Researcher: A proline set among the hydrophobic side chains of a helix marks this site on an LEA type 2 family protein from Cryomorphaceae.

The target sequence is: MQTFLRSKALFPLLSLVLLLTSCTYENVDVEDVTGVKIQKLDKNGISFTAKLKINNPNNYKIHITSTDADLFLDGRKAGKAELENKMVIPANFNDEIEAKVRTDFEGGSLQLIPIILGAAVSKRVSLQAKGTLKARSFIIGQKFDFDYSHEAKF

The starting design, a 70-residue minibinder, is: SKFKKLPFDYKGKVDKIRMLQDLDTGYLYLIAKIETKVYSFELDKNGNMLDMEIYDSLKEYREDIKKKYQ

Computed backbone of the complex, before any changes:
């Protein structure tokens, strides 16, 4: 049996992999969405702010570097959710942070009209943001899936 | 311009709703009255929103339309 008996290089590689894995940060959690307020709704789209209770137990800050997410209004896709503010989650942080989001309406806006009219009567609309984000520390970057829904008030 | 009235199935609360298509441009105009307010939508022939206005009253809507087309 002659296979892997020349494994002298494996211990350095395993050590390197262990060092890389020891650089991963602990779970950062969105513990609560404490408020969503619509800032602007016009022919071009919707902007809103969301207050997020975030726990970052790590001793380093985390930057949200990009998002690839869709925004839904009462279950109908409105367009891409674009983060307008730079989000930096401080080290050892357990508090609220604000996300500013803009969505430009995509083609086929006619189907959004019933939702806009319904929201005008009720003074609220359900917002759902679903997709992925990339977060980075000085050590490592990671990609996260998310699917958050919350009722927004005007 | 000549306009064609189109059906628009809206099942929510509304006092009046009407959709018109301009036969020359294909543009769509949707006007909805809910209580005192008027909601006005202009779309291109492909259904992309070109304008959306909310008026506090029918009077305000009529004044704005008159002003825009003087």
């Amino acid at each position: 049996m002659q296979t892997f008996l020349r494994s002298k290089a494996l211990f350095p590689l395993l050590s390197l992999v262990l060092l890389l894995t020891s650089c991963t940060y602990e779970n950062v959690d969105v513990e609560d969405v404490t408020g969503v307020k619509i800032q602007k709704l016009d022919k071009n789209g919707i902007s809103f702010t969301a207050k997020l209770k975030i726990n970052n137990p790590n001793n380093y800050k985390i930057h949200i570097t990009s998002t690839d997410a869709d925004l839904f209004l009462d279950g109908r896709k409105a367009g891409k959710a674009e983060l307008e503010n730079k989000m930096v989650i401080p080290a050892n942080f357990n508090d609220e942070i604000e996300a500013k989001v803009r969505t430009d309406f995509e083609g086929g806006s006619l189907q959004l009209i019933p939702i806009i009219l319904g929201a005008a009567v009720s003074k609220r609309v359900s917002l759902q943001a679903k997709g992925t984000l990339k977060a980075r520390s000085f050590i490592i970057g990671q990609k996260f899936d998310f699917d958050y829904s919350h009722e927004a008030k005007f | 311009s000549k306009f064609k009235k189109l059906p628009f199935d809206y099942k929510g609360k509304v006092d009046k709703i009407r959709m018109l298509q301009d036969l020359d441009t294909g543009y769509l105009y949707l006007i909805a009255k809910i209580e005192t307010k008027v909601y006005s939508f202009e779309l291109d022939k492909n259904g992309n929103m070109l304008d959306m206005e909310i008026y506090d009253s029918l009077k305000e809507y009529r004044e704005d339309i008159k002003k825009k087309y003087q």

How do they meet?

Modeller: Every structure and binding outcome here comes from computation, not experiment. The binder lays its strands and nearby loops against target Leu110, Ile113, Pro114, Ile116, Leu117, Ala120 and Val121, and also reaches target Leu41, Asp42 and Lys43. This design is the initial reference, and any mutant that improves on the reference replaces it.

Researcher: What does F41V do in the binder's fourth strand?

Modeller: It is expected to reduce affinity sharply. Binder Phe41 rests against target Ile113, Ile116 and Leu117, whereas the mutant has no reliable placement. Valine is probably too short to span that hydrophobic patch.

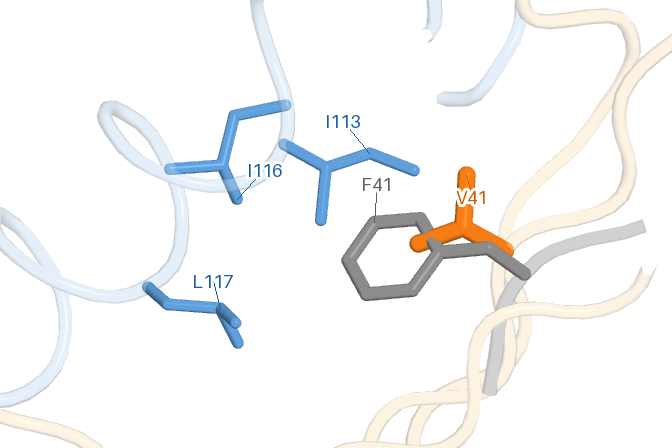
F41V overlaid on the reference pose, with the old side chain gray, the new one orange, and target Ile113, Ile116 and Leu117 blue. Dashes in these pictures mark polar contacts in a single prediction; a bond that most other predictions lack is treated as absent in the text.

Researcher: And F41K with L43V, along the same strand?

Modeller: The modelled interface deteriorates severely. Binder Leu43 extends the Phe41 patch by touching target Leu110 and Ile113, and no dependable arrangement emerges with both replaced. Burying lysine's charge could be costly, though the pair doesn't isolate that effect.

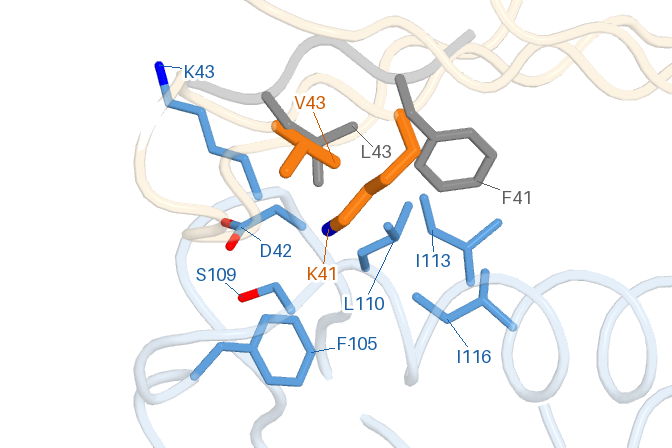
F41K and L43V overlaid on the reference pose, with target residues including Leu110, Ile113 and Ile116.

Researcher: What about F41Y with D51N?

Modeller: Predicted affinity falls steeply, and the binding geometry becomes uncertain. Binder Asp51, in the fifth strand, only grazes target Lys43. Tyrosine keeps the ring of binder Phe41, but its hydroxyl may lack a partner among the target's hydrophobic side chains.

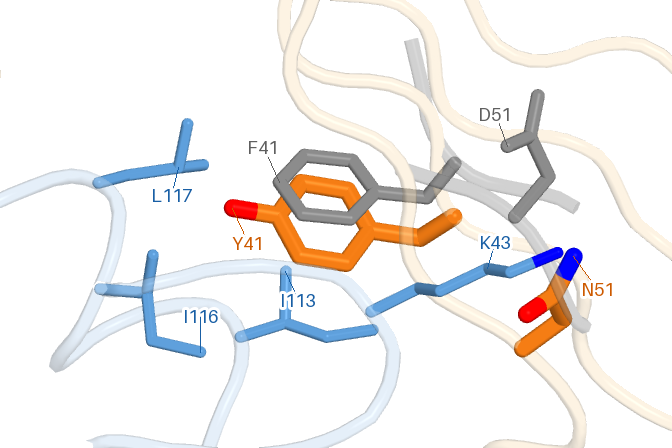
F41Y and D51N beside target Lys43, Ile113, Ile116 and Leu117.

Researcher: How do E35G in a loop and I65M in the binder's helix fare?

Modeller: The modelled interface deteriorates. Neither position holds a steady target contact before or after, and binder Tyr10 even gains a hydrogen bond to the backbone of target Gly118. The contacts don't explain this result.

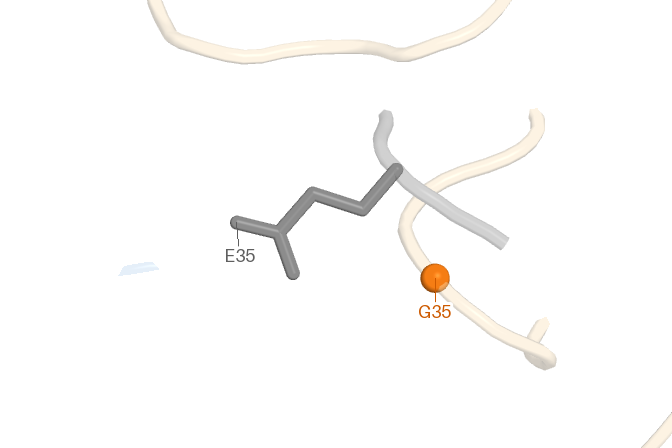
E35G, with no target residue near enough to draw.

Researcher: Suppose I34V accompanies F41M.

Modeller: That is expected to reduce affinity greatly. Binder Ile34, in the third strand, meets target Leu117 and Val121, but the mutant cannot be placed with confidence. Shortening that side chain while trading binder Phe41's ring for a flexible chain may thin the packing around target Leu117.

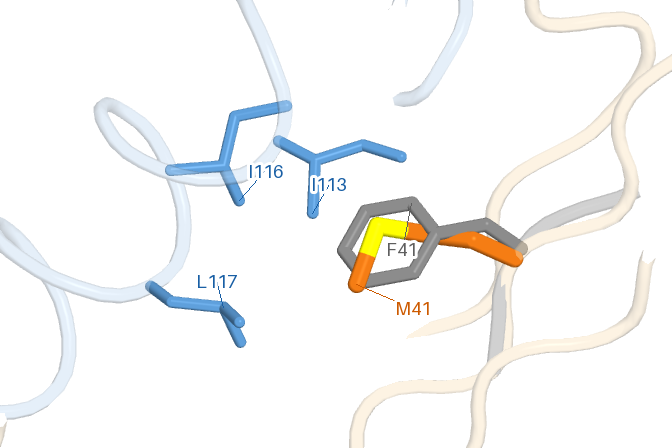
F41M beside target Ile113, Ile116 and Leu117.

Researcher: What happens with L30V and A32W, both in the third strand?

Modeller: The modelled interface deteriorates badly, leaving no trustworthy pose. In the reference, binder Leu30 touches target Ile113 and binder Ala32 touches target Leu117. Tryptophan may simply not fit where alanine's methyl group already reaches the helix.

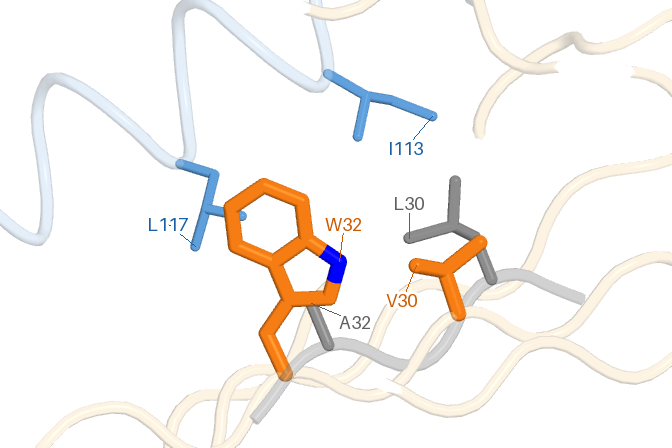
A32W and L30V beside target Ile113 and Leu117.

Researcher: And L50F with M52R, in the fifth strand?

Modeller: A large loss of affinity is predicted. Binder Leu50 only brushes target Lys43, while binder Met52 lies against target Leu41, Asp42, Lys43 and Ile116. Arginine's charge may suit that partly hydrophobic spot poorly, although the mutant's contacts are unresolved.

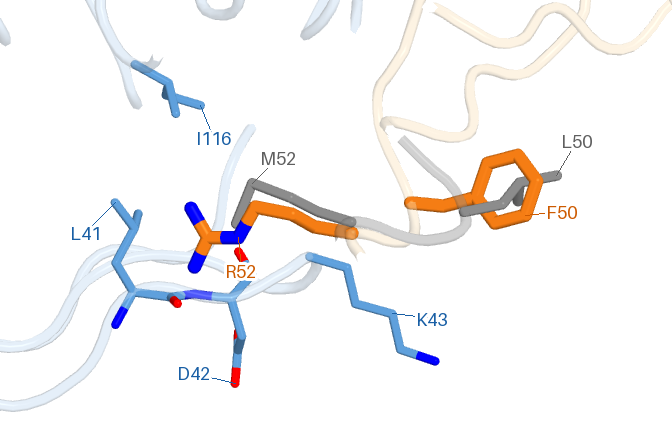
M52R and L50F overlaid on the reference pose, with target Leu41, Asp42, Lys43 and Ile116.

Researcher: What about M52L with K67R?

Modeller: This pair is expected to reduce affinity, and its placement is uncertain. Binder Lys67, in the helix, has no lasting target contact. Leucine might fit differently from binder Met52 against the target strand, but neither substitution can be blamed individually.

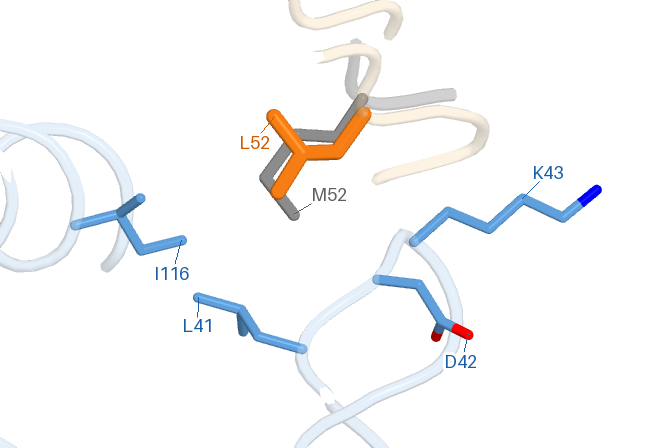
M52L beside target Leu41, Asp42, Lys43 and Ile116.

Researcher: How does Y10E with I34S compare?

Modeller: The modelled interface deteriorates drastically, with no settled binding mode. Binder Tyr10 reaches from a loop to target Pro114 and Leu117, and binder Ile34 covers target Leu117 and Val121. A charged glutamate and a small polar serine would plausibly strip away that hydrophobic cover.

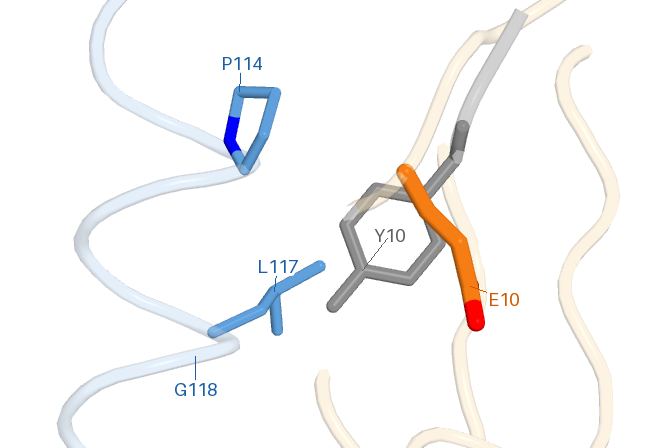
Y10E beside target Pro114, Leu117 and Gly118.

Researcher: And L30Y with L43I?

Modeller: Predicted affinity drops. Binder Leu30 and Leu43 converge on target Ile113, and the mutant yields no convincing arrangement. A bulky ring beside a differently branched side chain may crowd that shared space.

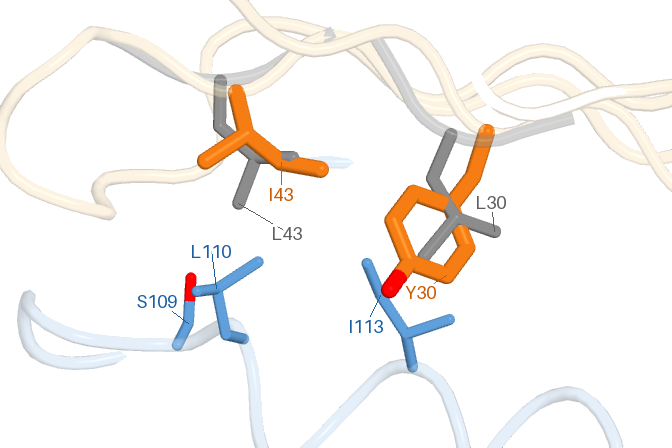
L43I and L30Y beside target Ser109, Leu110 and Ile113.

Researcher: What comes of F8Y in a loop and Y39W in the fourth strand?

Modeller: Together they are expected to enhance affinity, so this mutant becomes the reference. Binder Tyr39 touches target Leu117 and Ala120; tryptophan keeps both and adds target Ile116 and Phe154. Binder position 8 goes from resting on target Pro114 to skimming it and Ile113. Elsewhere, binder Tyr10 gains a hydrogen bond to the target Gly118 backbone, while binder Ile34 and Met52 lose target Leu117 and Ile116, respectively. Tryptophan's broader ring plausibly drives the gain, though it isn't tested alone.

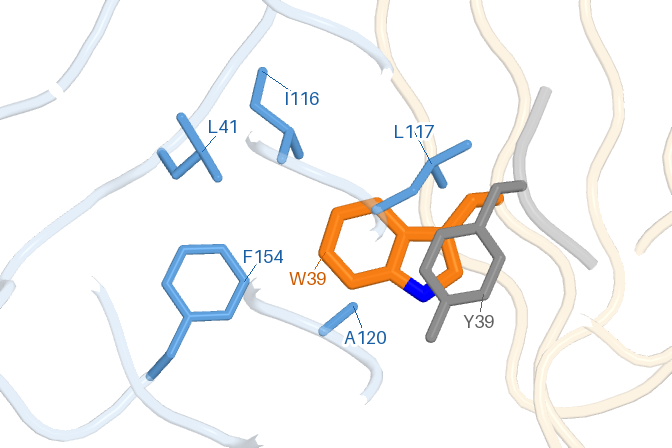
Y39W beside target Leu41, Ile116, Leu117, Ala120 and Phe154.

Researcher: From that reference, what do E35W and L50W do?

Modeller: The modelled interface deteriorates steeply. Binder Glu35 now forms a salt bridge with target Lys123, while binder Leu50 still only brushes target Lys43. The mutant has no reliable pose; losing the charge pair and adding bulky rings could both contribute.

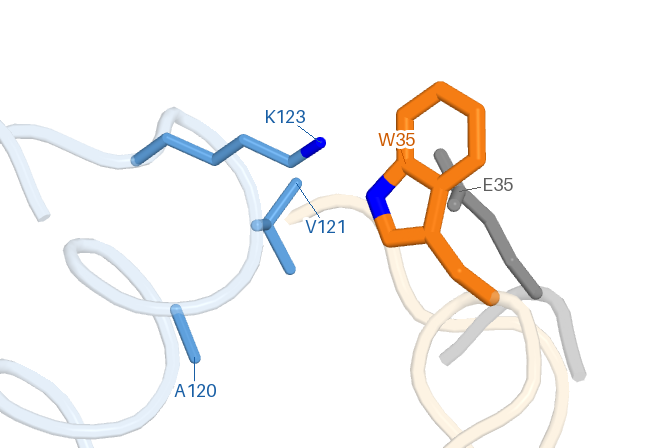
E35W beside target Ala120, Val121 and Lys123.

Researcher: What about M19N in the second strand with M49G in a loop?

Modeller: They are expected to reduce affinity substantially, and the geometry becomes doubtful. Binder Met19 hardly reaches target Leu110, but binder Met49 nestles against target Lys43, Phe105 and Ser109, with a backbone hydrogen bond to that serine. Glycine removes the side chain and may loosen the loop.

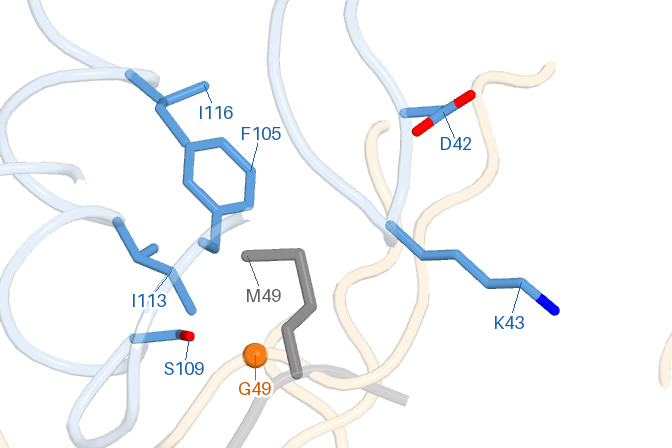
M49G overlaid on the reference pose, with target residues including Lys43, Phe105 and Ser109.

Researcher: And L30D alone?

Modeller: The modelled interface deteriorates sharply. Aspartate still touches target Ile113, as leucine does, but probably pays heavily for shedding water against a nonpolar partner. Binder Tyr10 and Gly47 lose hydrogen bonds to target Gly118 and Leu110, respectively. Gains elsewhere, including a hydrogen bond from binder Tyr8 to the target Leu110 backbone, don't compensate.

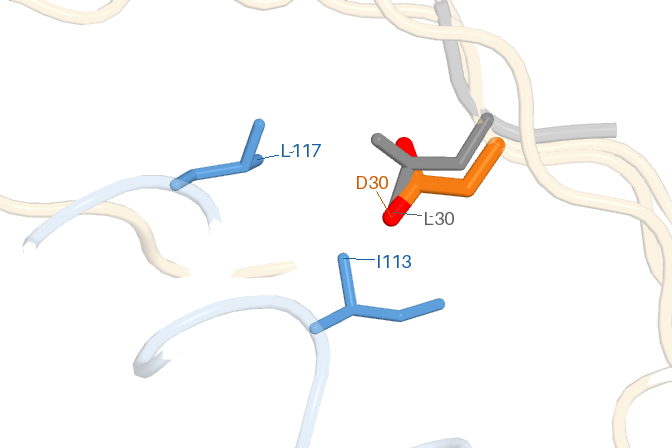
L30D beside target Ile113 and Leu117.

Researcher: How about L43V with M52L?

Modeller: Predicted affinity is essentially unchanged, so the reference stays. Binder Val43 keeps target Leu110 but gives up Ile113, and binder Leu52 meets target Leu41, Asp42 and Lys43 just as methionine does. Both substitutions appear in earlier unfavorable pairs, so their partners or the surrounding sequence probably matter.

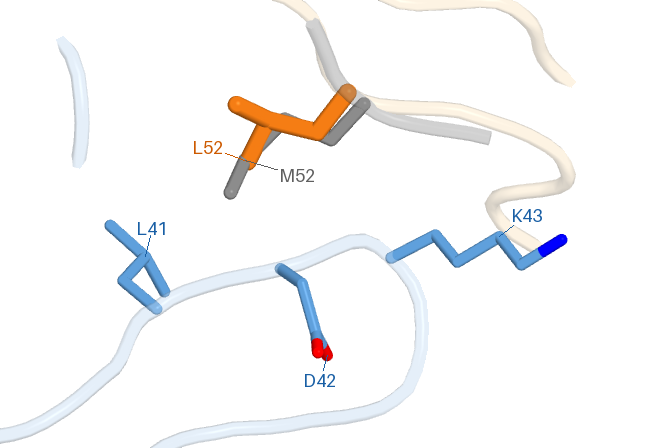
M52L beside target Leu41, Asp42 and Lys43.

Researcher: What does W39Y with M49L give?

Modeller: A large expected reduction in affinity, with no secure placement. The smaller ring may surrender binder Trp39's reach to target Ile116 and Phe154, while leucine may fit poorly where binder Met49 meets target Lys43, Phe105 and Ser109.

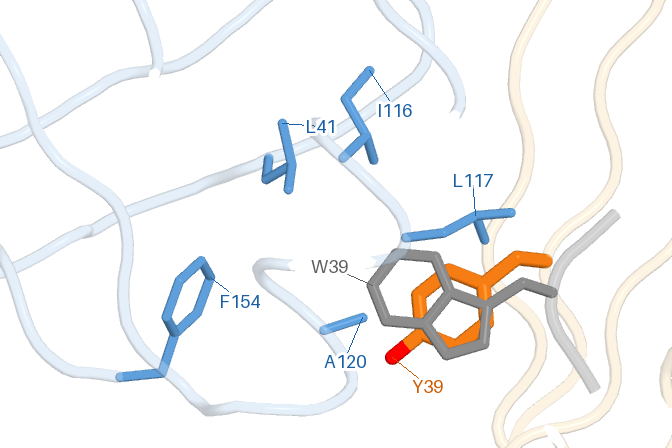
W39Y beside target Leu41, Ile116, Leu117, Ala120 and Phe154.

Researcher: And W39Y with M49I?

Modeller: The modelled interface holds about level, and the reference is kept. Binder Tyr39 loses target Ile116 and Phe154. Binder Ile49 leaves target Lys43 but touches Phe105, Gly108, Ser109, Leu112 and Ile113, and its backbone hydrogen-bonds to those of target Gly107 and Gly108. Nearby contacts shift too. Only position 49 differs from the previous mutant, so isoleucine suits it better than leucine here, perhaps by letting the loop settle differently.

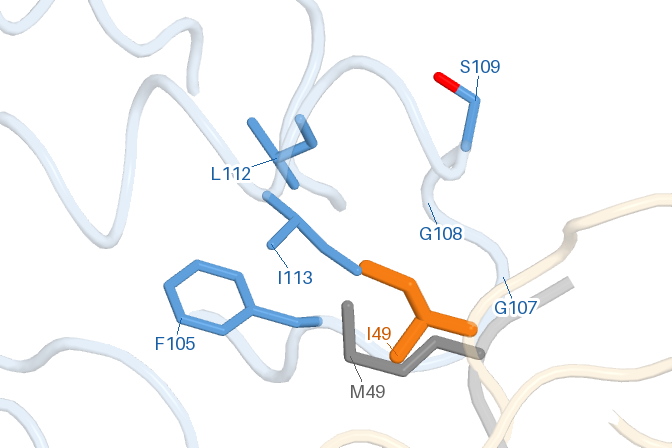
M49I with the old binder overlaid on the new pose, beside target Phe105, Gly107, Gly108, Ser109, Leu112 and Ile113.

Researcher: What does Y10F do by itself?

Modeller: It is expected to enhance affinity, and it joins the reference. Binder Phe10 gives up the hydrogen bond to target Gly118, keeps target Pro114 and Leu117, and now lies against Gly118 and Val121 as well. Binder Trp39 also picks up target Leu41. Close nonpolar packing seems worth more here than the hydroxyl's bond.

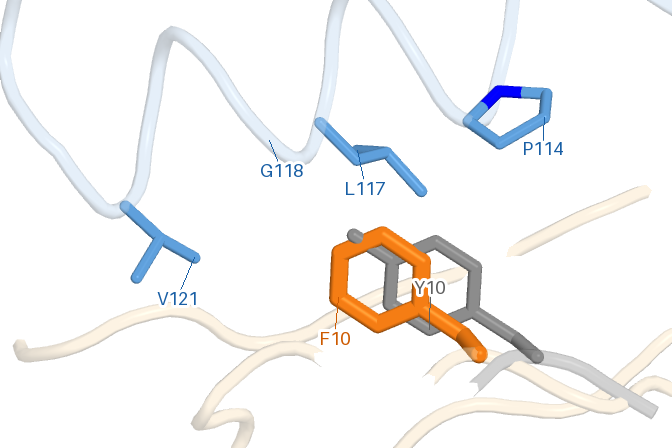
Y10F beside target Pro114, Leu117, Gly118 and Val121.

Researcher: And L30I with L43V?

Modeller: The modelled interface improves, and both substitutions are kept. Binder Ile30 retains target Ile113, binder Val43 holds target Leu110 but releases Ile113, and binder Trp39 loses target Leu41. Those contacts don't explain the gain. Beta-branched residues generally favor strands, which may help, but neither substitution earns the credit alone.

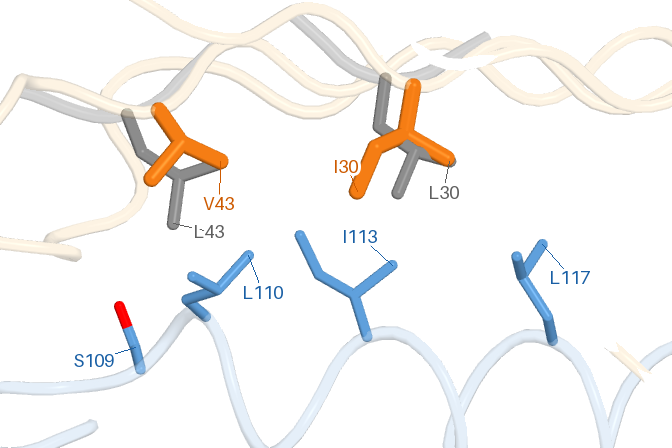
L43V and L30I beside target Ser109, Leu110, Ile113 and Leu117.

Researcher: Which design comes out best overall?

Modeller: The one carrying F8Y, Y10F, L30I, Y39W and L43V, whose modelled interface is confidently placed and greatly improved over the start.

Its sequence is: SKFKKLPYDFKGKVDKIRMLQDLDTGYLYIIAKIETKVWSFEVDKNGNMLDMEIYDSLKEYREDIKKKYQ

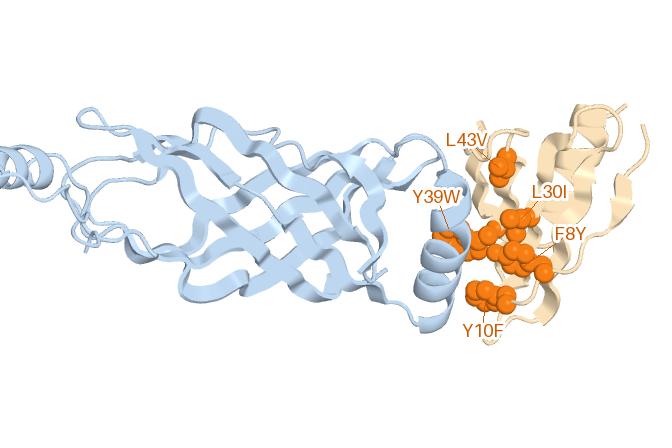
The whole final complex, with the target pale blue, the binder pale orange and side chains that differ from the start as orange spheres.

Researcher: So what does this target want from a binder?

Modeller: The predictions favor a hydrophobic face fitted to the target helix, with aromatic rings around target Leu117. Binder Phe10 also covers target Pro114, Gly118 and Val121, binder Trp39 reaches target Ala120 and Phe154, and binder Phe41 spans target Ile113 and Ile116. Around those rings, the favored binder keeps a small Ala32 and branched aliphatic Ile30, Ile34 and Val43.

At the edges, binder Glu35 pairs with target Lys123, and the binder loop from Gly47 to Met49 hydrogen-bonds to target Gly108, Ser109 and Leu110. Binder positions 49 and 52 suit methionine, with isoleucine at 49 and leucine at 52 each tolerated in one combination.

The predictions argue most directly against aspartate at binder position 30 and valine at 41, and every mutant replacing Phe41 fares much worse. Paired substitutions also caution, less directly, against bulk at 32, glycine or leucine at 49, and charged or small polar side chains on the hydrophobic face.